Substitutions in a minibinder against ribosomal protein uL23

The target was the large ribosomal subunit protein uL23 from the Microgenomates group.

Target sequence: MIIKKPLITEKTLKETALNRYTFLVDPQATKGQIKSEVESLFKVNVVGVKTSLYKPRRFRSARTGHYRQSRSYKKAIVELKPKQSIKYFETK

Starting minibinder sequence: SLKEYERILRRLERRYDYEIRRARSYREKLRIAERYKSEVESLFQEVKESGERSLRLIALLNDLFFDIMVKLHKMVEAEKRIAAEAQ

Co-folded model of the target and the binder:
Amino acid sequence: MIIKKPLITEKTLKETALNRYTFLVDPQATKGQIKSEVESLFKVNVVGVKTSLYKPRRFRSARTGHYRQSRSYKKAIVELKPKQSIKYFETK
Amino acid sequence: SLKEYERILRRLERRYDYEIRRARSYREKLRIAERYKSEVESLFQEVKESGERSLRLIALLNDLFFDIMVKLHKMVEAEKRIAAEAQ
């Protein structure tokens, strides 16, 4: 699967009120692949996909520097058809 | 509280892992995963209704639920492929 996990932050949770849901995806994923997987997985209709290169916040591990498992991710913001939702991301 | 919900979630996850390892068929695995999905959905609803707003808890629940959704999706697609080939 090209979708790796939901990206859950205060900002991304607020964006769900605007019908926008954010995921971390395979860096090689295309917008079409992202659309298809979200539609198939959640049984929704995607009307827009925006992607950007996403680098996780640096881990300031005072213990070790080896937990910098940071790989470039692709962030995908998916907009759904009106009245559709992925309710498990919503806070209200 | 956050700690209580985390304990409940870990207990559900351990039970799910145990049951999945013992399952002998895709149909049994689907049934176990559907039940686990329902249990996690119920926990989401409890958290929403309780007013608990821990971002850590919400992220943990979403990560777990996403993993379940992916597994269920793959199992359903595999079941459909097998059924289509049997025709």

All structures and changes in binding were computational predictions, and none was checked by experiment.

The first mutant, N62I+D63N+K71V, was predicted to bind better than the starting design. On binder helix 3, Asn62 had touched the target's Ile8 and hydrogen-bonded to its backbone at Tyr88. Isoleucine gave up that bond but reached the target's Pro6, Ile8 and Phe89, a nonpolar patch that plausibly suited it. Binder residue 63 lost its salt bridge to the target's Lys5, and residue 71 stayed outside the interface. No single substitution could be credited, and all three were carried forward as the parent sequence.

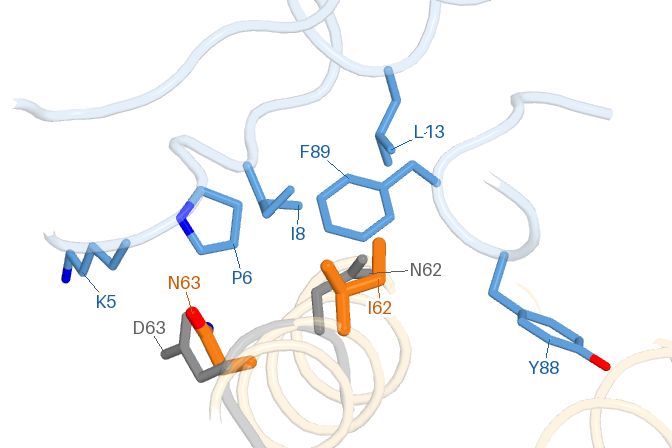
N62I and D63N near the target's Lys5, Pro6, Ile8 and Phe89, with old side chains in gray, new ones in orange and target residues in blue. Each close-up shows one of several predicted models, with close polar atoms joined by dashes; the text counts only contacts that most of the models share.

A59M+F66W+E77F was predicted to bind far worse than the parent sequence, which was retained. The binder's Phe66, on helix 3, had nestled among target residues Ile3, Lys4, Lys5, Pro6, Leu41 and Phe42. Tryptophan kept these neighbors, reached the target's Met1 and hydrogen-bonded to its backbone at Lys4. The other two substitutions left their own contacts unchanged. The larger ring may have fitted poorly, but the contacts alone did not explain the loss.

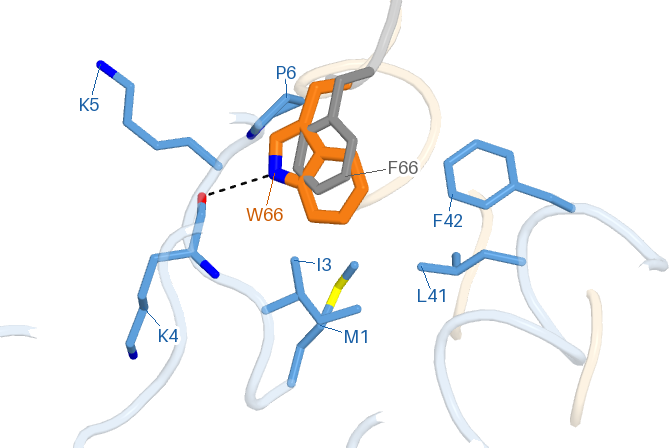
F66W among the target's Met1, Ile3, Lys4, Lys5, Pro6, Leu41 and Phe42.

The mutant R53Y+F66R+E77D was predicted to be severely damaging and was dropped. Its placement on the target was too uncertain for new contacts to be described. Putting a charge into the largely nonpolar site of the binder's Phe66 was a possible cause, though this was an inference from chemistry alone.

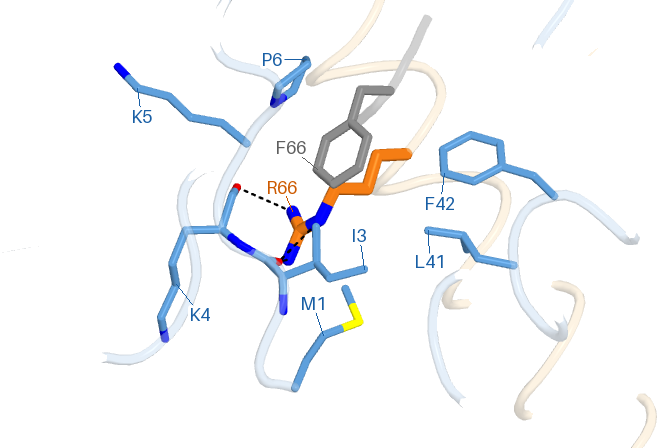
F66R with the target's Ile3, Pro6, Leu41 and Phe42.

For F44H+R53F+L55D+E77R, predicted binding was about the same, so the parent sequence stood. On binder helix 2, His44 kept the old phenylalanine's contact with the target's Tyr88, while adding contact with its Lys87 and a hydrogen bond to its backbone at Glu90. In the binder's loop, Phe53 reached the target's Thr91. The binder's Leu55 had rested on the target's Thr9, whereas aspartate touched its Leu13 and lay near its negatively charged Glu10. Gains and repulsion may have cancelled.

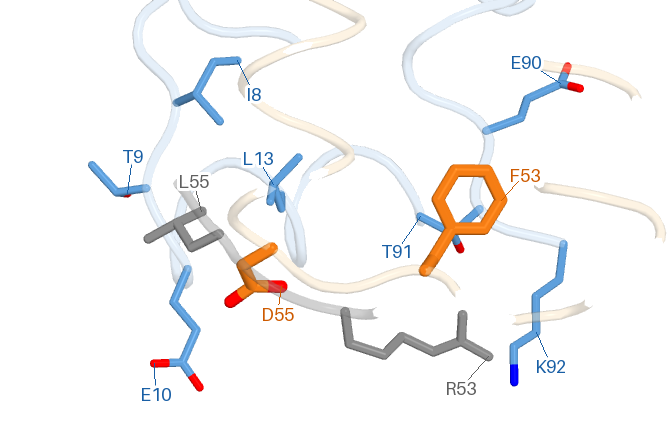
L55D and R53F near the target's Thr9, Glu10, Leu13 and Thr91.

Next came Y16F+F44M+E46R+F65I, which was predicted to be advantageous and became the parent sequence. The binder's Met44 and Ile65 both lay against the target's Tyr88, as the phenylalanines had. Around them, the binder's Met69 gained contact with that tyrosine, and its Glu41 formed a hydrogen bond to it and a salt bridge to the target's Lys87. Removing two bulky rings perhaps let the tyrosine settle between the helices. Binder residues 16 and 46 made no lasting target contact, although their contribution could not be excluded.

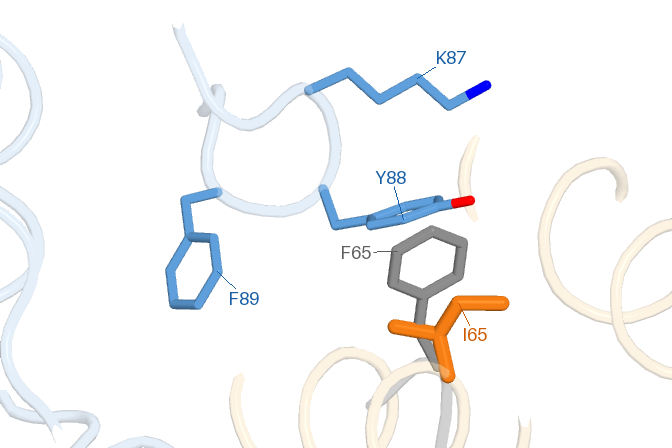
F65I beside the target's Lys87, Tyr88 and Phe89.

K48L+I65T+H73F+K74R was predicted to bind worse and was not kept. The binder's Thr65 still met the target's Tyr88, but offered less nonpolar surface than isoleucine, and the tyrosine lost the binder's Met44 as a neighbor while gaining its Lys37. Binder residue 48 shifted from the target's Lys92 to Thr91, and residue 73 stayed on the target's Ser40 and Leu41. The binder's Arg74 only grazed the target's Met1, where lysine had rested. Looser packing at either end of the site could have been responsible.

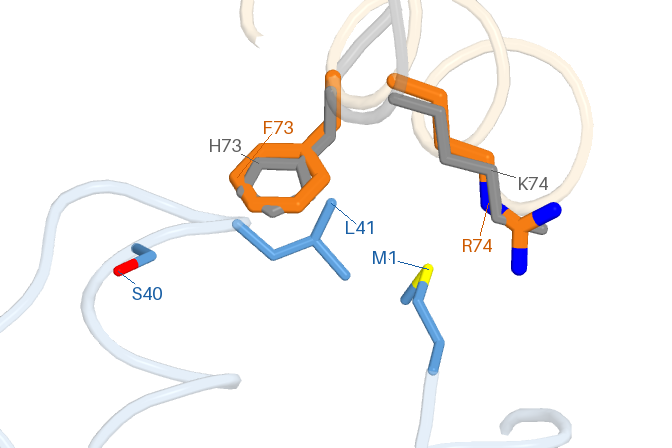
H73F and K74R near the target's Met1, Ser40 and Leu41.

With K48G+R53Y+F66L, predicted binding was much worse, leaving the parent sequence in place. The binder's Leu66 still reached the target's Pro6 and Phe42, but lost phenylalanine's contacts with Ile3, Lys4, Lys5 and Leu41, suggesting an underfilled site. Glycine at binder position 48 also gave up contact with the target's Lys92, which the new loop tyrosine scarcely reached.

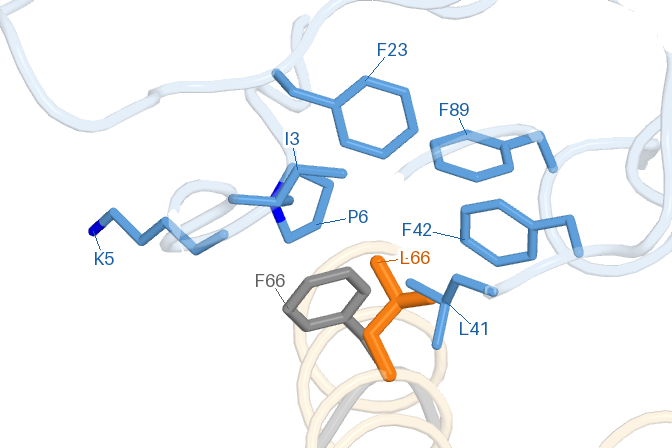
F66L among the target's Ile3, Lys5, Pro6, Leu41 and Phe42.

The mutant M44F+I65M+F66Y+V70I was predicted to be strongly damaging and was discarded. The binder's Tyr66 kept all of phenylalanine's neighbors and hydrogen-bonded to the target's backbone at Ile3, though that bond may not have repaid the cost of burying a hydroxyl. Binder residue 70 moved from the target's Met1 to Leu41. Binder residues 44 and 65 stayed on the target's Tyr88, but the nearby salt bridge to its Lys87 disappeared, offering another possible explanation.

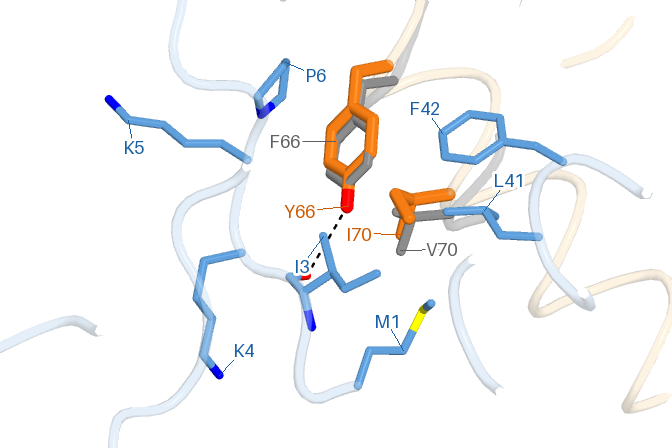
F66Y and V70I near the target's Met1, Ile3, Leu41 and Phe42.

K37R+L55T+I62K was predicted to be tolerated, with no clear gain, and the parent sequence was unchanged. The binder's Lys62 lost isoleucine's contact with the target's Pro6, but kept Ile8 and Phe89, added Leu13 and hydrogen-bonded to the backbone of Tyr88. Lysine's long carbon chain probably stood in for a nonpolar side chain. The binder's Arg37 made fuller contact with the target's Tyr88, and its Thr55 touched the target's Glu10 as well as Thr9.

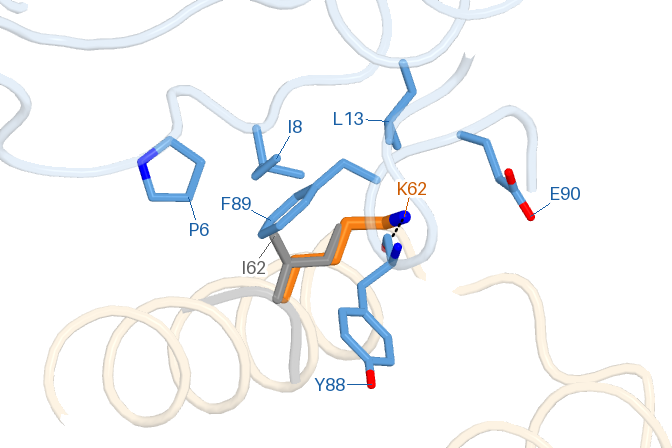
I62K beside the target's Pro6, Ile8, Leu13, Tyr88 and Phe89.

K3R+Y36F+S38R left predicted binding essentially unchanged and was not adopted. These positions on binder helices 1 and 2 had no persistent contact with the target before or after, consistent with the neutral result.

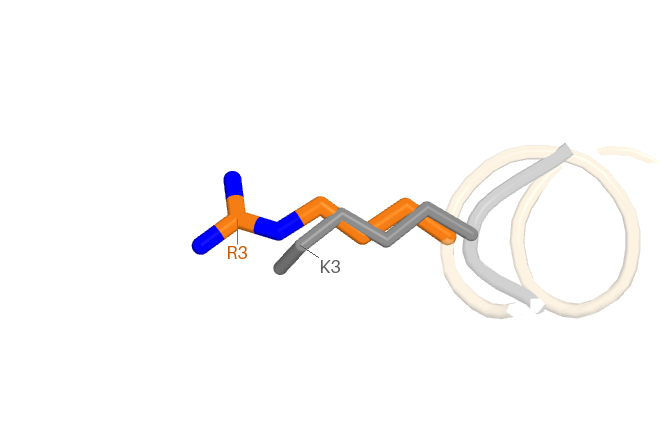
K3R on the binder, with no target residue close enough to be drawn.

E41R+L55E+V70T was predicted to bind far worse and was set aside. Reversing the charge at binder position 41 removed the hydrogen bond to the target's Tyr88 and replaced the salt bridge to its Lys87 with neighboring positive charges. The binder's Glu55 hydrogen-bonded to the backbone of the target's Glu10 but brought two negative charges together, while the binder's Thr70 kept valine's contact with the target's Met1. Since aspartate at 55 had appeared in a tolerated mutant, the reversal at 41 was the likelier cause.

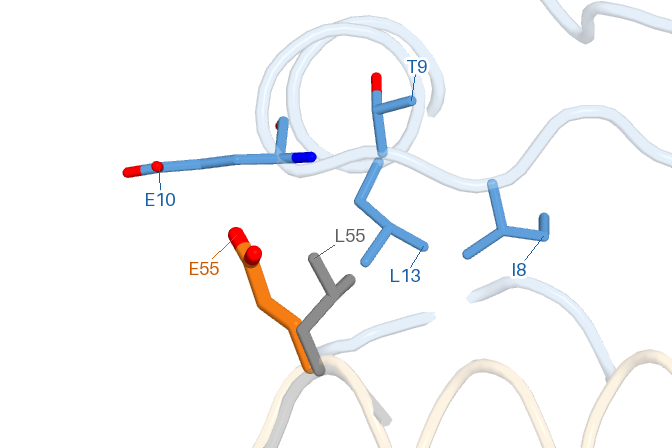
L55E near the target's Ile8, Thr9, Glu10 and Leu13.

For E41V+L55W+K74Y, the prediction was worse binding, and the parent sequence remained. The binder's Val41 still touched the target's Tyr88 but could form neither of glutamate's polar bonds. Its Trp55 extended from the target's Thr9 to Glu10, and its Tyr74 added a hydrogen bond to the target's Glu37. These additions apparently did not compensate for the missing glutamate.

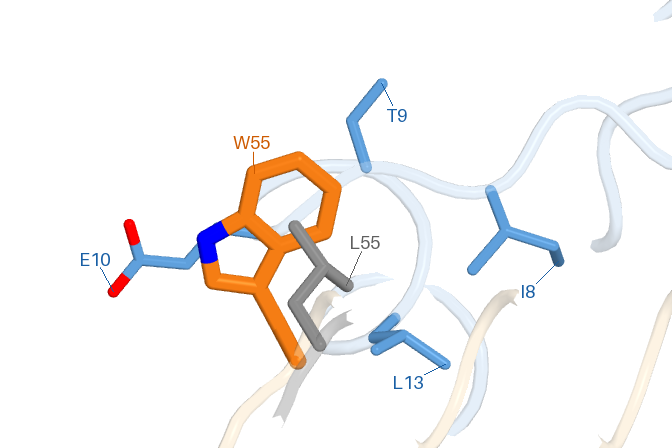
L55W beside the target's Ile8, Thr9, Glu10 and Leu13.

M44F+R53T+L55I was predicted to be damaging and was not carried forward. The binder's Phe44 met the target's Tyr88 as methionine had, its Thr53 lost a faint contact with the target's Thr91, and its Ile55 touched the target's Glu10 in addition to Thr9. These small differences gave no clear explanation, though the result fitted the idea that methionine suited binder position 44 better than phenylalanine.

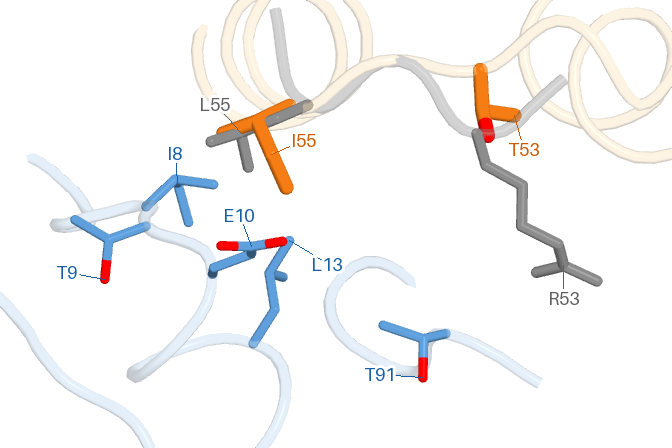
L55I and R53T with the target's Thr9, Glu10 and Thr91.

The mutant E41R+L55I+A59L+N63S was predicted to bind much worse, so it too was dropped. The binder's Arg41 again placed a positive charge beside the target's Lys87, where a salt bridge had been. Its Ile55 spread across the target's Thr9, Glu10 and Leu13, its Leu59 kept alanine's contact with the target's Ile8, and its Ser63 lost only marginal contacts. Both mutants containing E41R had now suffered large predicted losses, which implicated charge repulsion without isolating it.

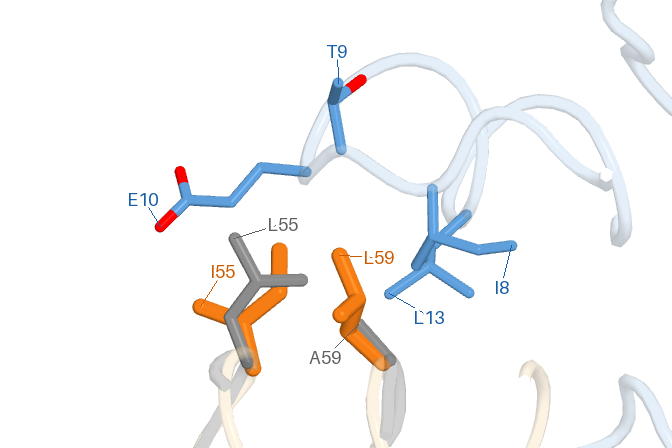
L55I and A59L near the target's Ile8, Thr9, Glu10 and Leu13.

E41I+L55F+I58Q+I62V was predicted to bind worse than the parent sequence, which was kept. The binder's Phe55 and Gln58 touched more of the target than their predecessors, and its Val62 retained the target's Pro6, Ile8 and Phe89 as neighbors. The binder's Ile41, however, lay against the target's Tyr88 with neither hydrogen bond nor salt bridge. Once more, broader contact elsewhere seemed a poor exchange for the glutamate.

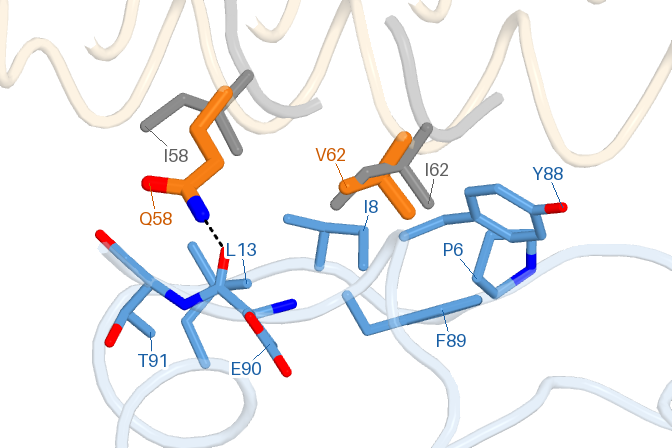
I62V and I58Q among the target's Pro6, Ile8, Leu13, Phe89 and Thr91.

K3R+I8E+L9A was predicted to bind better and became the parent sequence. All three positions lay on binder helix 1 and had no stable target contact before or after. Elsewhere, the binder's Lys48 gained a salt bridge to the target's Glu90. A shift in how the helices packed together might have allowed this, but direct contacts did not explain the improvement.

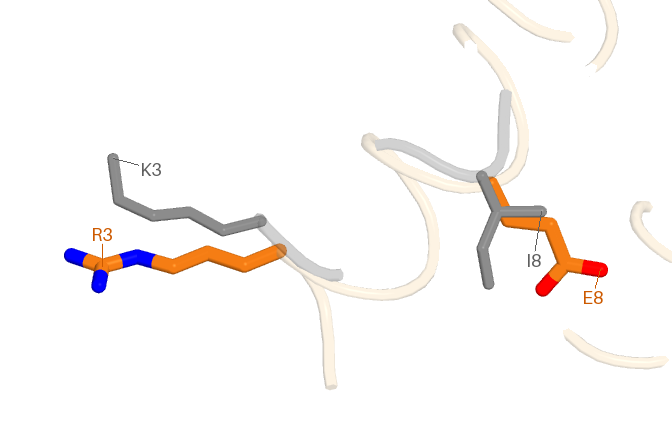
K3R and I8E on the binder, with no target residue near enough to be drawn.

That mutant was the best design overall, predicted to bind far better than the starting design and with a confidently modelled interface. It combined N62I+D63N+K71V, Y16F+F44M+E46R+F65I and K3R+I8E+L9A.

Final sequence: SLREYEREARRLERRFDYEIRRARSYREKLRIAERYKSEVESLMQRVKESGERSLRLIALLINLIFDIMVVLHKMVEAEKRIAAEAQ

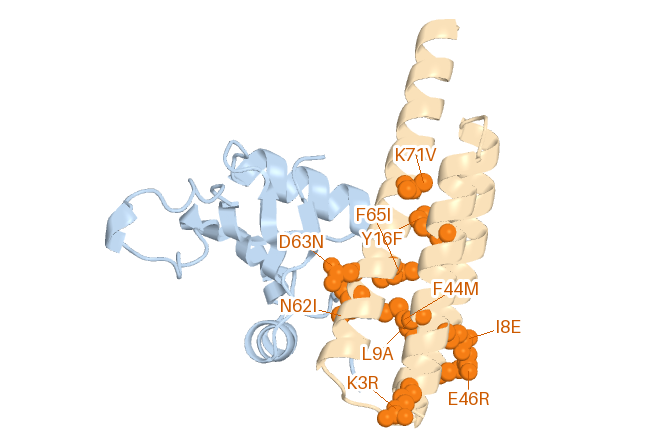
The whole final complex, with the target in pale blue, the binder in pale orange and side chains that differ from the start as orange spheres.

Because substitutions always came in groups, the lessons rested on recurring patterns. The predictions most clearly favored phenylalanine at binder position 66, between the target's Ile3 to Pro6 stretch and its Leu41 and Phe42, and glutamate at binder position 41, bonded to the target's Lys87 and Tyr88. They also favored nonpolar, nonaromatic side chains around that tyrosine, supplied by the binder's Met44, Ile65 and Met69. Against the target's Ile8 and Phe89, they favored isoleucine at binder position 62, with lysine tolerated. At the edges, the best design kept Lys48 by the target's Glu90, and Val70, His73 and Lys74 by the target's Met1.

The predictions argued against tryptophan, tyrosine, leucine or arginine at binder position 66, against restoring phenylalanine at 44, and against losing the negative charge at 41, above all to arginine. Larger side chains at binder position 55 added contacts but appeared in no improved mutant. What the predictions favored for this target was well-fitted nonpolar packing and matched charges, more than additional contact.